Reading a Nanobody's Grip on TolA, One Substitution at a Time

A phenylalanine sits in a loop of the target, between a helix and a strand, and offers a broad, greasy aromatic ring to whatever comes near. Around it lies a mixed surface: small helix residues, an acidic side chain or two, and a strand whose backbone can pair with a partner. What should a binder place against each part?

The target is the cell envelope integrity inner membrane protein TolA from Cedecea neteri, possibly just one domain of it. TolA belongs to the Tol-Pal system, which helps Gram-negative bacteria keep their envelope intact. The binder is a nanobody, a small single-domain antibody. All structures and outcomes here are computed, by comparing how a structure prediction model judges each interface; none is measured.

Target sequence: MTRFGLRTLILSGCLSVAGCQHRTVTTPPPDAPIHFGDKYTGDNPNEYAGLLSRAIEQNFFDIDQWRGKTCTLRLNMEEKTVKYEHGNLELCRAAMGDVSGAVLPAPSEAVRKVFVHVALEFKP
Starting nanobody sequence: DVQLQASGGGSVQAGGSLRLSCVASQNIVDKYVMGWYRQVPGSQRERVALIYSVITAVAGSVEGRFTISRDNAKNSIYLQMNNLKPEDSAVYYCRASRRGSYWGQGTQVTVSS

In silico complex, binder last:
């Protein structure tokens, strides 16, 4: 019936903070929303690909720890979602967060048909 | 003055597969927007696929059937074409684009019923 120490065990919190050391990643990350900012007003798909790529890559924070891993995500520009497709689950979870947190250029009507469904391949 | 050389075209029955290759004369496939286009006589070239940085996209008419890929070490891009249909018959071209564009010579793909 003694209650000492148990609360310290919970507080040592390997369970509540980064101290819960390792996590087993066995499930794909769930679908996440994407967010559009300023609209691309041009009609050049190659130019839009460059703007889109830059917006995604500037948020990707720790590339060195992922060397040798790969991840493929799928954007749906109409549904405004990013989804896991295949690859390393930890890298994909990180990449999904970066994509979902990025402010992406909205596609113009002229380029929209090229970018309805986009694959993102991360190969650090 | 980048040179691109496309290859891998040929004749195939409907439902078959082909793999196109495009090798660049310089190390540019990870720095340029690379793409595949196709043209049927009497029509304009249409974009089939592009790849740039982490981005790949394919035309809606070939989604799920065609995949663009890149091998930086070989300075090459590829187009894997599966479940080919007669309407995929065309001359296929690779393109490298940055400020201007470079085009490869075409490679003929013919899909019989």
């Amino acid at each position: 019936m003694t209650r000492f120490g148990l609360r310290t065990l919970i507080l040592s919190g390997c369970l509540s903070v980064a101290g819960c050391q390792h996590r087993t990643v066995t499930t794909p990350p769930p679908d996440a929303p994407i967010h559009f900012g300023d609209k691309y007003t041009g009609d050049n798909p190659n130019e839009y690909a460059g703007l889109l790529s830059r917006a995604i890559e500037q948020n990707f924070f720790d590339i060195d720890q992922w060397r040798g891993k790969t991840c493929t995500l799928r954007l749906n520009m109409e549904e405004k979602t990013v989804k896991y497709e295949h690859g390393n689950l930890e890298l994909c979870r990180a990449a999904m967060g970066d994509v979902s947190g990025a402010v992406l250029p909205a596609p113009s009507e002229a380029v929209r048909k090229v970018f309805v469904h986009v694959a993102l391949e991360f190969k650090p | 003055d980048v040179q691109l050389q496309a290859s891998g075209g040929g004749s195939v029955q409907a439902g078959g597969s082909l793999r196109l290759s495009c090798v660049a004369s310089q190390n540019i496939v990870d720095k340029y927007v690379m793409g595949w286009y196709r043209q049927v006589p009497g029509s304009q070239r249409e974009r089939v696929a592009l790849i740039y940085s982490v981005i790949t996209a394919v035309a809606g008419s070939v989604e799920g059937r065609f995949t663009i890929s890149r091998d930086n070490a070989k300075n090459s891009i590829y187009l894997q074409m599966n479940n080919l249909k007669p309407e995929d018959s065309a001359v296929y071209y690779c393109r490298a684009s940055r400020r201007g564009s470079y085009w490869g010579q075409g490679t003929q793909v013919t899909v019989s019923s």

Residues are numbered sequentially along each chain, not by an antibody scheme. The phenylalanine is the target's Phe115. In the starting model, the binder's second loop (CDR2, roughly residues 50 to 58) does most of the touching. Each round tries one substitution on the best design so far, and you can guess before reading on.

Start in CDR2, where the binder's Ser53 hydrogen-bonds to the target's Glu57. Asparagine is also polar, but longer. Does binding rise after Ser53→Asn?

Prediction: no, it stays about flat, and the best design so far is unchanged. Asn53 now hydrogen-bonds to the target's own Ser53 and rests against Glu57. One polar contact seems to be traded for another of similar worth.

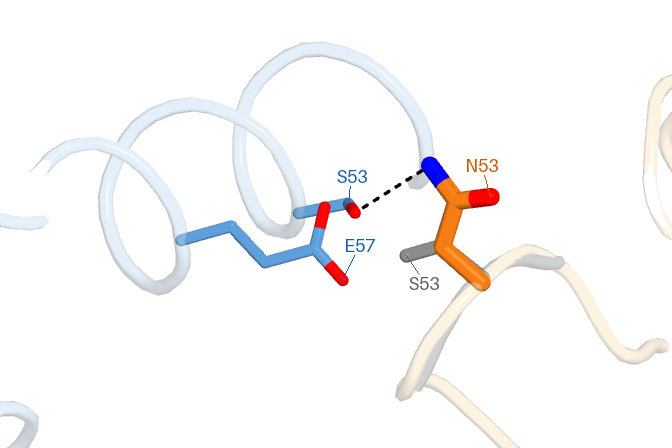
Close-up of Ser53→Asn, with the old side chain in gray, the new one in orange and the target's Ser53 and Glu57 in blue. Each close-up shows one of several predicted models, with close polar atoms joined by dashes; the text goes by what most predictions agree on, which may be fewer bonds.

Two positions along, the binder's Ile55 nestles against the target's Leu52, Ser53 and Val118. In which direction does Ile55→Arg shift affinity for the target?

Prediction: downward, and by a large margin; the substitution is not kept. The model finds no placement it trusts for this variant, so there are no new contacts to read. The likely trouble is a charged side chain where a greasy one had mostly nonpolar neighbors.

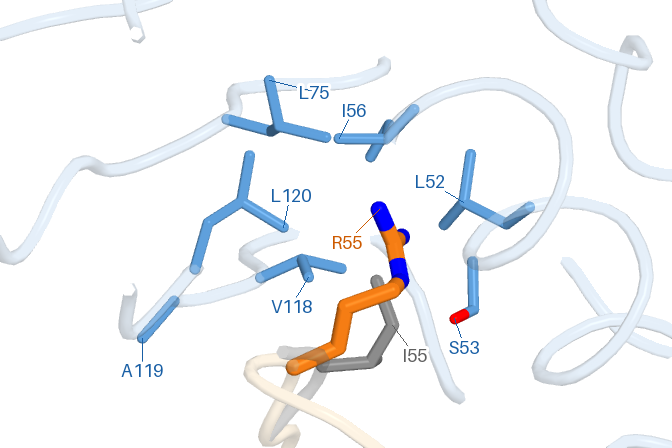
Close-up of Ile55→Arg, the variant laid onto the earlier design's pose, with target residues including Leu52, Ser53 and Val118.

Between those two sits the binder's Val54. Its backbone pairs with that of the target's Glu121, and its side chain lies against Glu121 and Phe122. With acids nearby, is Val54→Arg a neutral change as far as binding goes?

Prediction: no, it's detrimental, so valine stays. Arg54 does form a salt bridge with the target's Glu57, and its side chain also bonds to the backbone of Glu121. Meanwhile, the side chain of the binder's Thr56 loses its hydrogen bond to the backbone of Ala119. Perhaps arginine is simply too large here for the new charge pairing to pay off.

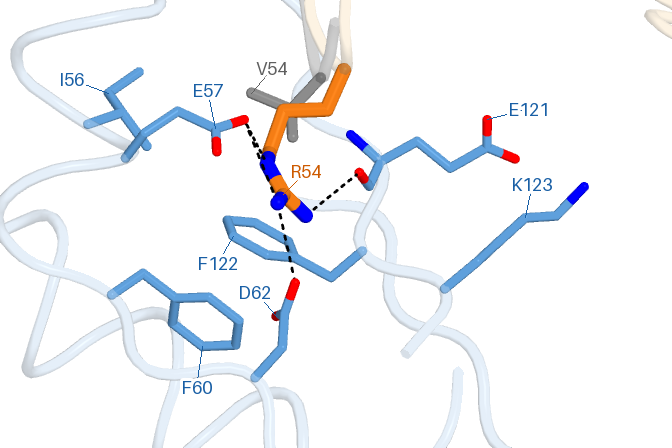
Close-up of Val54→Arg, with target residues including Glu57, Glu121 and Phe122.

Now move to the first loop, CDR1, where the binder's Val33 leans on the target's Asn46. Would a polar partner suit a polar residue better? Determine whether binding rises after Val33→Asn.

Prediction: no, it falls, and the best design so far keeps its valine. Asn33 still touches Asn46 and adds a hydrogen bond to its backbone, but the binder's Ser97 loses its own hydrogen bond to Asn46. The gain of one polar contact may be offset by the loss of the other.

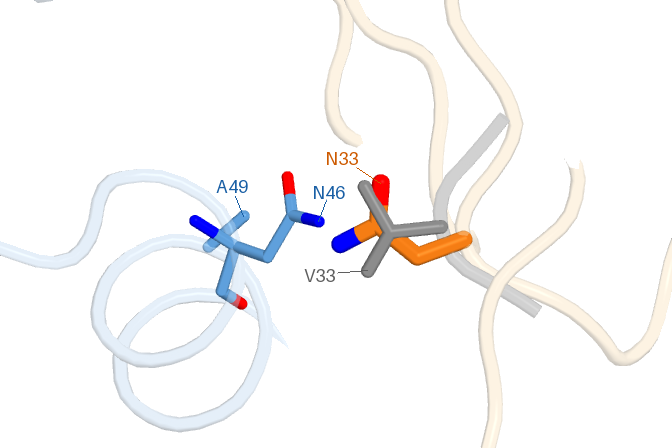
Close-up of Val33→Asn, with the target's Asn46 and Ala49.

In the third loop, CDR3, the binder's Arg95 makes only glancing contact with the target's Asn46. Predict the direction in which Arg95→Tyr shifts affinity.

Prediction: downward, so arginine remains. Tyr95 grazes Asn46 much as arginine did, and no other contact changes. The contacts don't explain this drop.

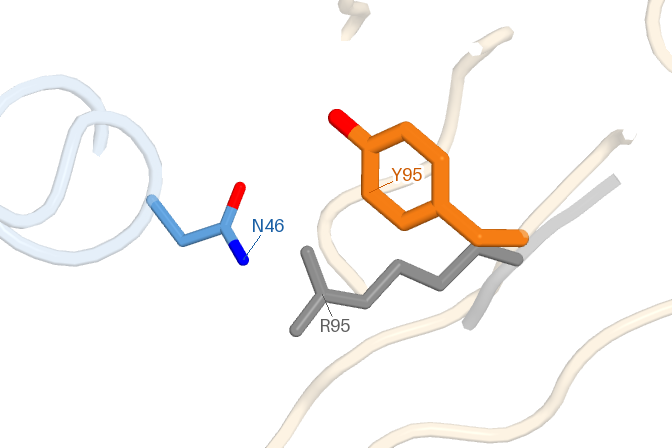
Close-up of Arg95→Tyr, with the target's Asn46.

Back in CDR2, the binder's Ala57 lightly brushes the target's Val114, Phe115, His117 and Val118. An aromatic side chain might reach further across that patch. Is Ala57→Tyr neutral for binding?

Prediction: no, it's strongly detrimental, and alanine is retained. The modelled complex no longer settles into a dependable arrangement. Tyrosine is far larger than alanine, and the space here is probably too tight for it.

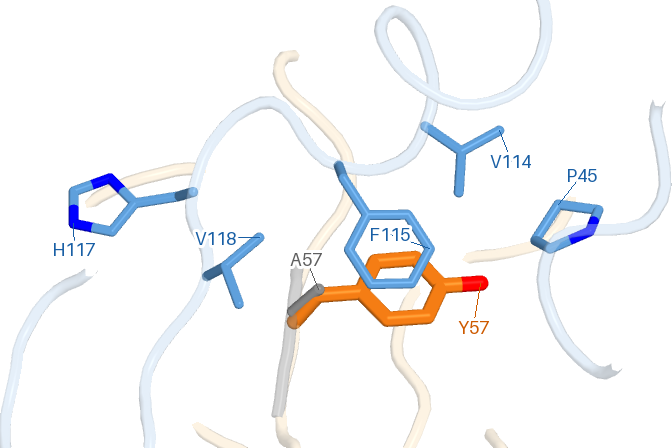
Close-up of Ala57→Tyr, with target residues including Val114, Phe115, His117 and Val118.

Return to the binder's Ile55, which touches the target's Leu52, Ser53 and Val118. Threonine is branched like isoleucine, but smaller and partly polar. Does binding rise after Ile55→Thr?

Prediction: no, it falls far, and isoleucine stays. Again there is no reliable pose from which to read contacts. Threonine carries no charge, so charge alone can't account for the losses at this position; a shortage of greasy surface fits both variants tried.

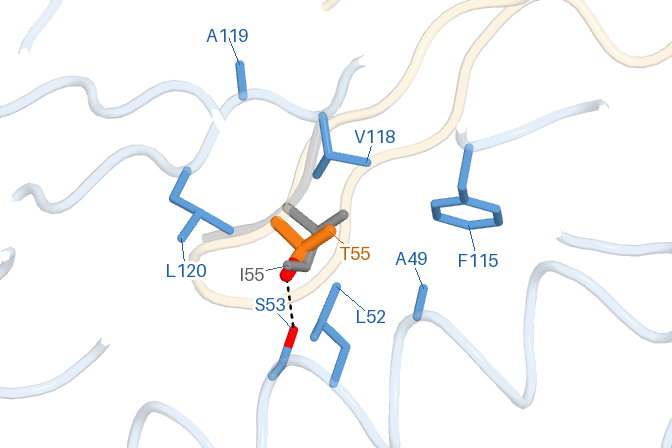
Close-up of Ile55→Thr, with target residues including Leu52, Ser53, Phe115 and Val118.

The binder's Tyr52 lays its ring over the target's Ala49, Gly50 and Ser53, all small helix residues. Which way does Tyr52→Asn push affinity?

Prediction: downward, and steeply; the tyrosine is kept. The model can't place this variant with confidence. Asparagine lacks the broad aromatic face that tyrosine offers to small neighbors, which is a likely reason for the loss.

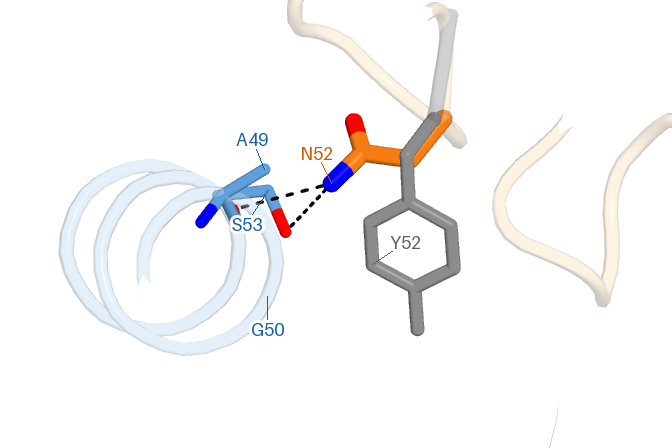
Close-up of Tyr52→Asn, with the target's Ala49, Gly50 and Ser53.

The binder's Ser53 still holds its hydrogen bond to the target's Glu57. Glycine would remove the side chain altogether. Is Ser53→Gly a neutral change as far as binding goes?

Prediction: no, it's beneficial, and this variant becomes the best design so far. Gly53 only skims the target's Ser53 and Glu57. Elsewhere, the backbone of the binder's Val54 gains a hydrogen bond to the target's Ser53, and the backbone of Val58 pairs with that of His117. The smaller residue may make room for these backbone contacts, which would outweigh the lost side-chain bond.

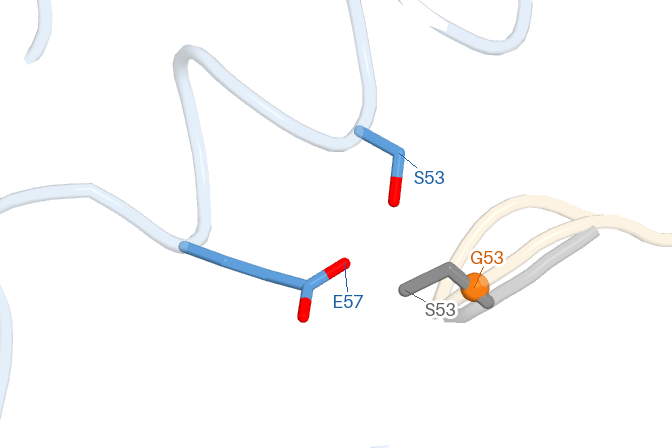
Close-up of Ser53→Gly, with the target's Ser53 and Glu57.

In this updated design, the binder's Ala57 rests against the target's Phe115. If a large residue is one extreme, glycine is the other. Does binding rise after Ala57→Gly?

Prediction: no, it falls far, and alanine stays. No trustworthy interface emerges. Glycine has no side chain to set against the phenylalanine, and it also makes the loop more flexible; either could contribute.

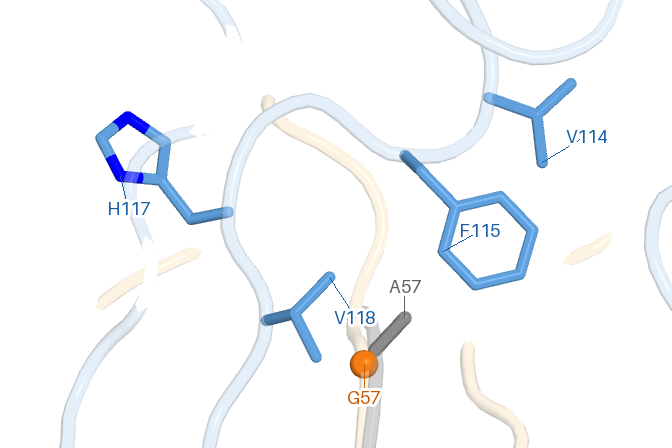
Close-up of Ala57→Gly, with the target's Val114, Phe115, His117 and Val118.

The binder's Leu50 also packs against Phe115. Aromatic rings often stack well on one another, so predict the direction in which Leu50→Tyr shifts affinity.

Prediction: downward, by a large margin, and leucine is retained. The model commits to no clear placement. Tyrosine is bulkier than leucine and carries a polar hydroxyl, and this spot probably tolerates one or both poorly.

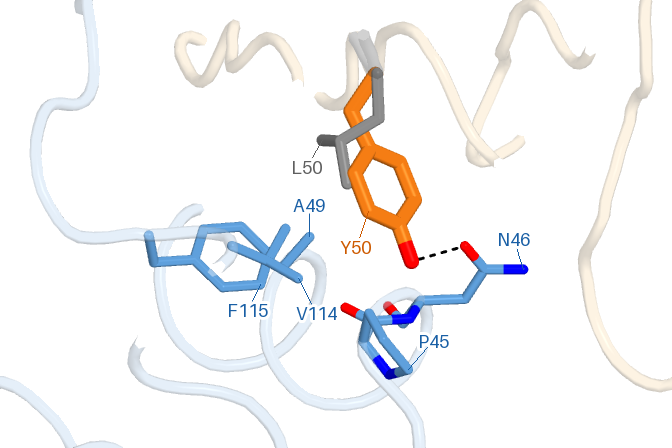
Close-up of Leu50→Tyr, with target residues including Pro45, Ala49 and Phe115.

The binder's Val54 now touches the target's Ile56, Glu57, Glu121 and Phe122, and its backbone bonds to both Ser53 and Glu121. Phenylalanine would spread wider over this surface. Is Val54→Phe neutral for binding?

Prediction: no, it's detrimental, so valine keeps its place. Phe54 does reach more of the target, adding Leu120 and side-chain contact with Ser53. Yet its backbone bond to Ser53 goes, as does the pairing between the binder's Val58 and His117. As with arginine here, size is the likely problem.

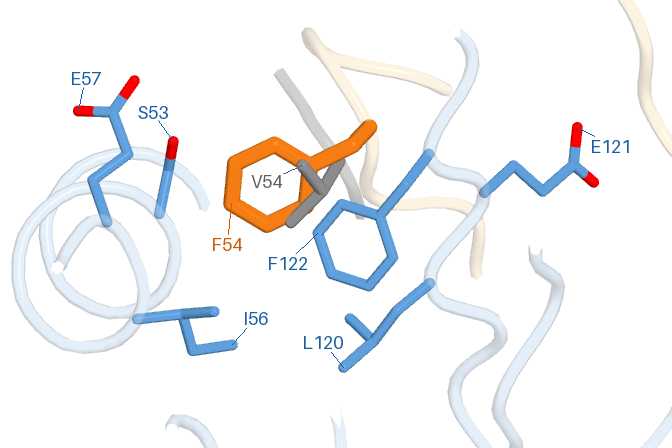
Close-up of Val54→Phe, with target residues including Ser53, Glu57, Leu120 and Phe122.

The binder's Thr56 bonds to the target's Ala119 twice, once backbone to backbone and once from its side chain to Ala119's backbone. Leucine must give up the second bond. Does binding rise after Thr56→Leu?

Prediction: yes, it rises, and the leucine variant is the new best design so far. The backbone pairing survives, and Leu56 packs against Ala119 and Glu121. The binder's Arg70 also forms a salt bridge with Glu121. Greasy contact appears to be worth more here than the side-chain hydrogen bond.

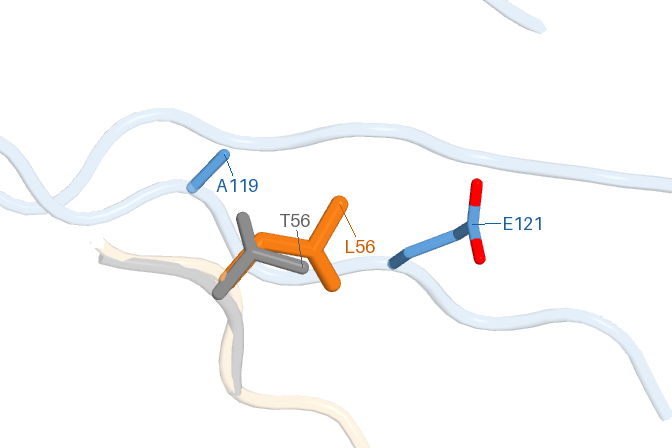
Close-up of Thr56→Leu, with the target's Ala119 and Glu121.

In the current model, the binder's Val58 just grazes the target's Val114. Serine is smaller and more polar. Which way does Val58→Ser move affinity?

Prediction: upward, and serine joins the best design so far. The backbone of Ser58 pairs with that of His117, while the binder's Gly60 and Gly64 gain backbone bonds to Lys113 and His117. Arg47 now packs on Val114. In exchange, Tyr52 loses touch with Ser53 and Glu63 with His117. A smaller side chain may let the backbones pair more fully along this edge.

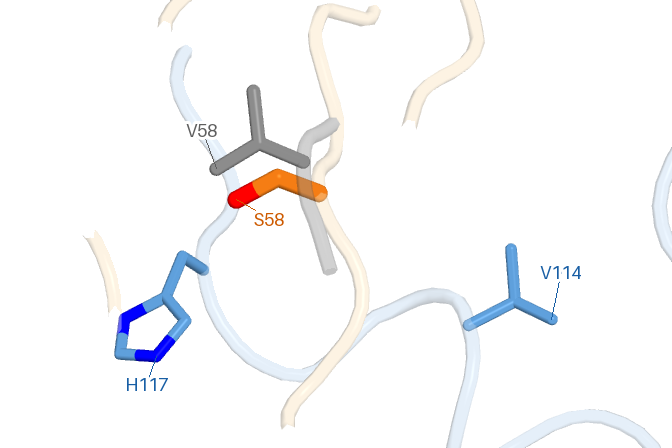
Close-up of Val58→Ser, with the target's Val114 and His117.

The binder's Val54 still touches Ile56, Glu57, Glu121 and Phe122 on the target, with backbone bonds to Ser53 and Glu121. Proline is compact and nonpolar, but rigid. Is Val54→Pro a neutral change as far as binding goes?

Prediction: yes, roughly neutral, so the best design so far stands. Pro54 keeps the pairing with Glu121 but packs only on Glu57, and the bond to Ser53 is gone. The binder's Tyr52 regains contact with Ser53, which may help to balance the account.

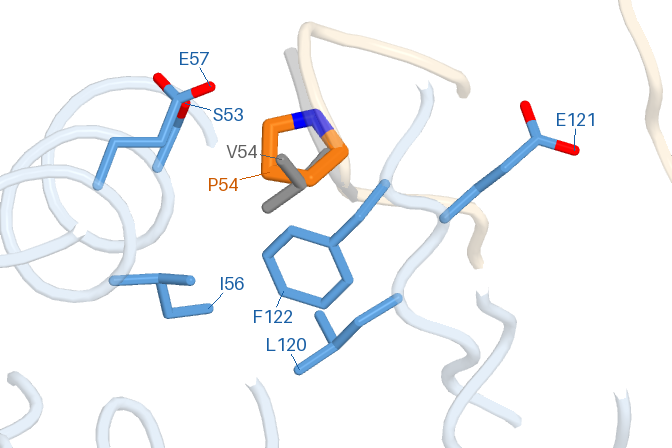
Close-up of Val54→Pro, with target residues including Ser53, Glu57, Glu121 and Phe122.

The binder's Leu56 pairs with the backbone of the target's Ala119 and packs on the same residue. Valine is shorter but equally greasy. Does binding rise after Leu56→Val?

Prediction: no, it stays about flat, and leucine is kept. Val56 holds the backbone pairing and packs on both Ala119 and Glu121, while Tyr52 again meets Ser53. The position seems to want a nonpolar side chain more than one particular shape.

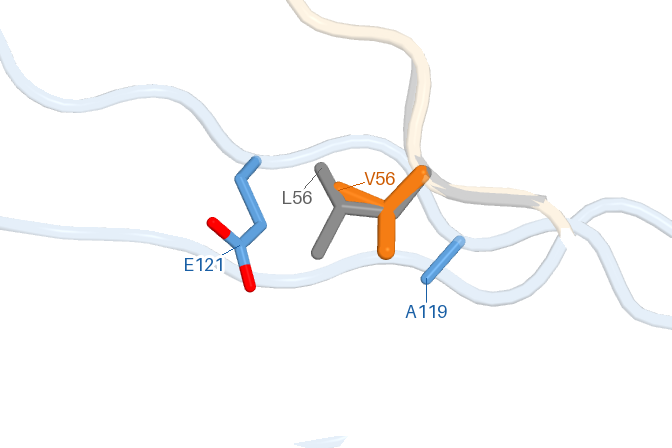
Close-up of Leu56→Val, with the target's Ala119 and Glu121.

The overall best design therefore carries three substitutions: Ser53→Gly, Thr56→Leu and Val58→Ser. Together they are predicted to bind far better than the start, and the model is confident in the interface it draws.

Final nanobody sequence: DVQLQASGGGSVQAGGSLRLSCVASQNIVDKYVMGWYRQVPGSQRERVALIYGVILASAGSVEGRFTISRDNAKNSIYLQMNNLKPEDSAVYYCRASRRGSYWGQGTQVTVSS

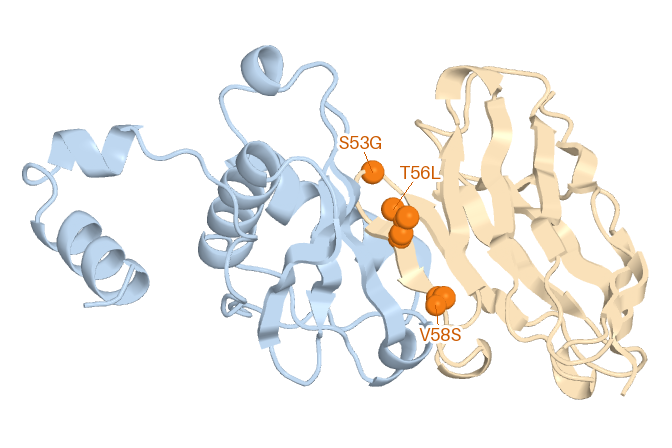
The whole final complex, with the target in pale blue, the binder in pale orange and the side chains that differ from the start shown as orange spheres.

What does this target want from a binder? The predictions favor a CDR2 that is greasy where it meets the helix and Phe115, and slim where its backbone runs beside the target's strand. Leucine at 50 and isoleucine at 55 supply the greasy contact; tyrosine at 50, and arginine or threonine at 55, are all expected to cost a great deal. Position 52 favors tyrosine over asparagine against the small helix residues. Position 57 favors alanine, with both tyrosine and glycine predicted to be much worse.

Glycine at 53 and serine at 58 are each favored over what they replaced, and backbone bonds to the target accompany both. At 54, compact valine or proline is preferred to bulky arginine or phenylalanine, even though the larger two gain contacts. At 56, leucine and valine look interchangeable, and leucine is favored over threonine. Outside CDR2, valine at 33 is preferred to asparagine, and arginine at 95 to tyrosine, though the contacts leave that last preference unexplained.

The broader lesson is to protect the backbone pairing and the greasy core before chasing extra side-chain contacts. Here, a new salt bridge or a wider aromatic footprint doesn't guarantee a better predicted binder.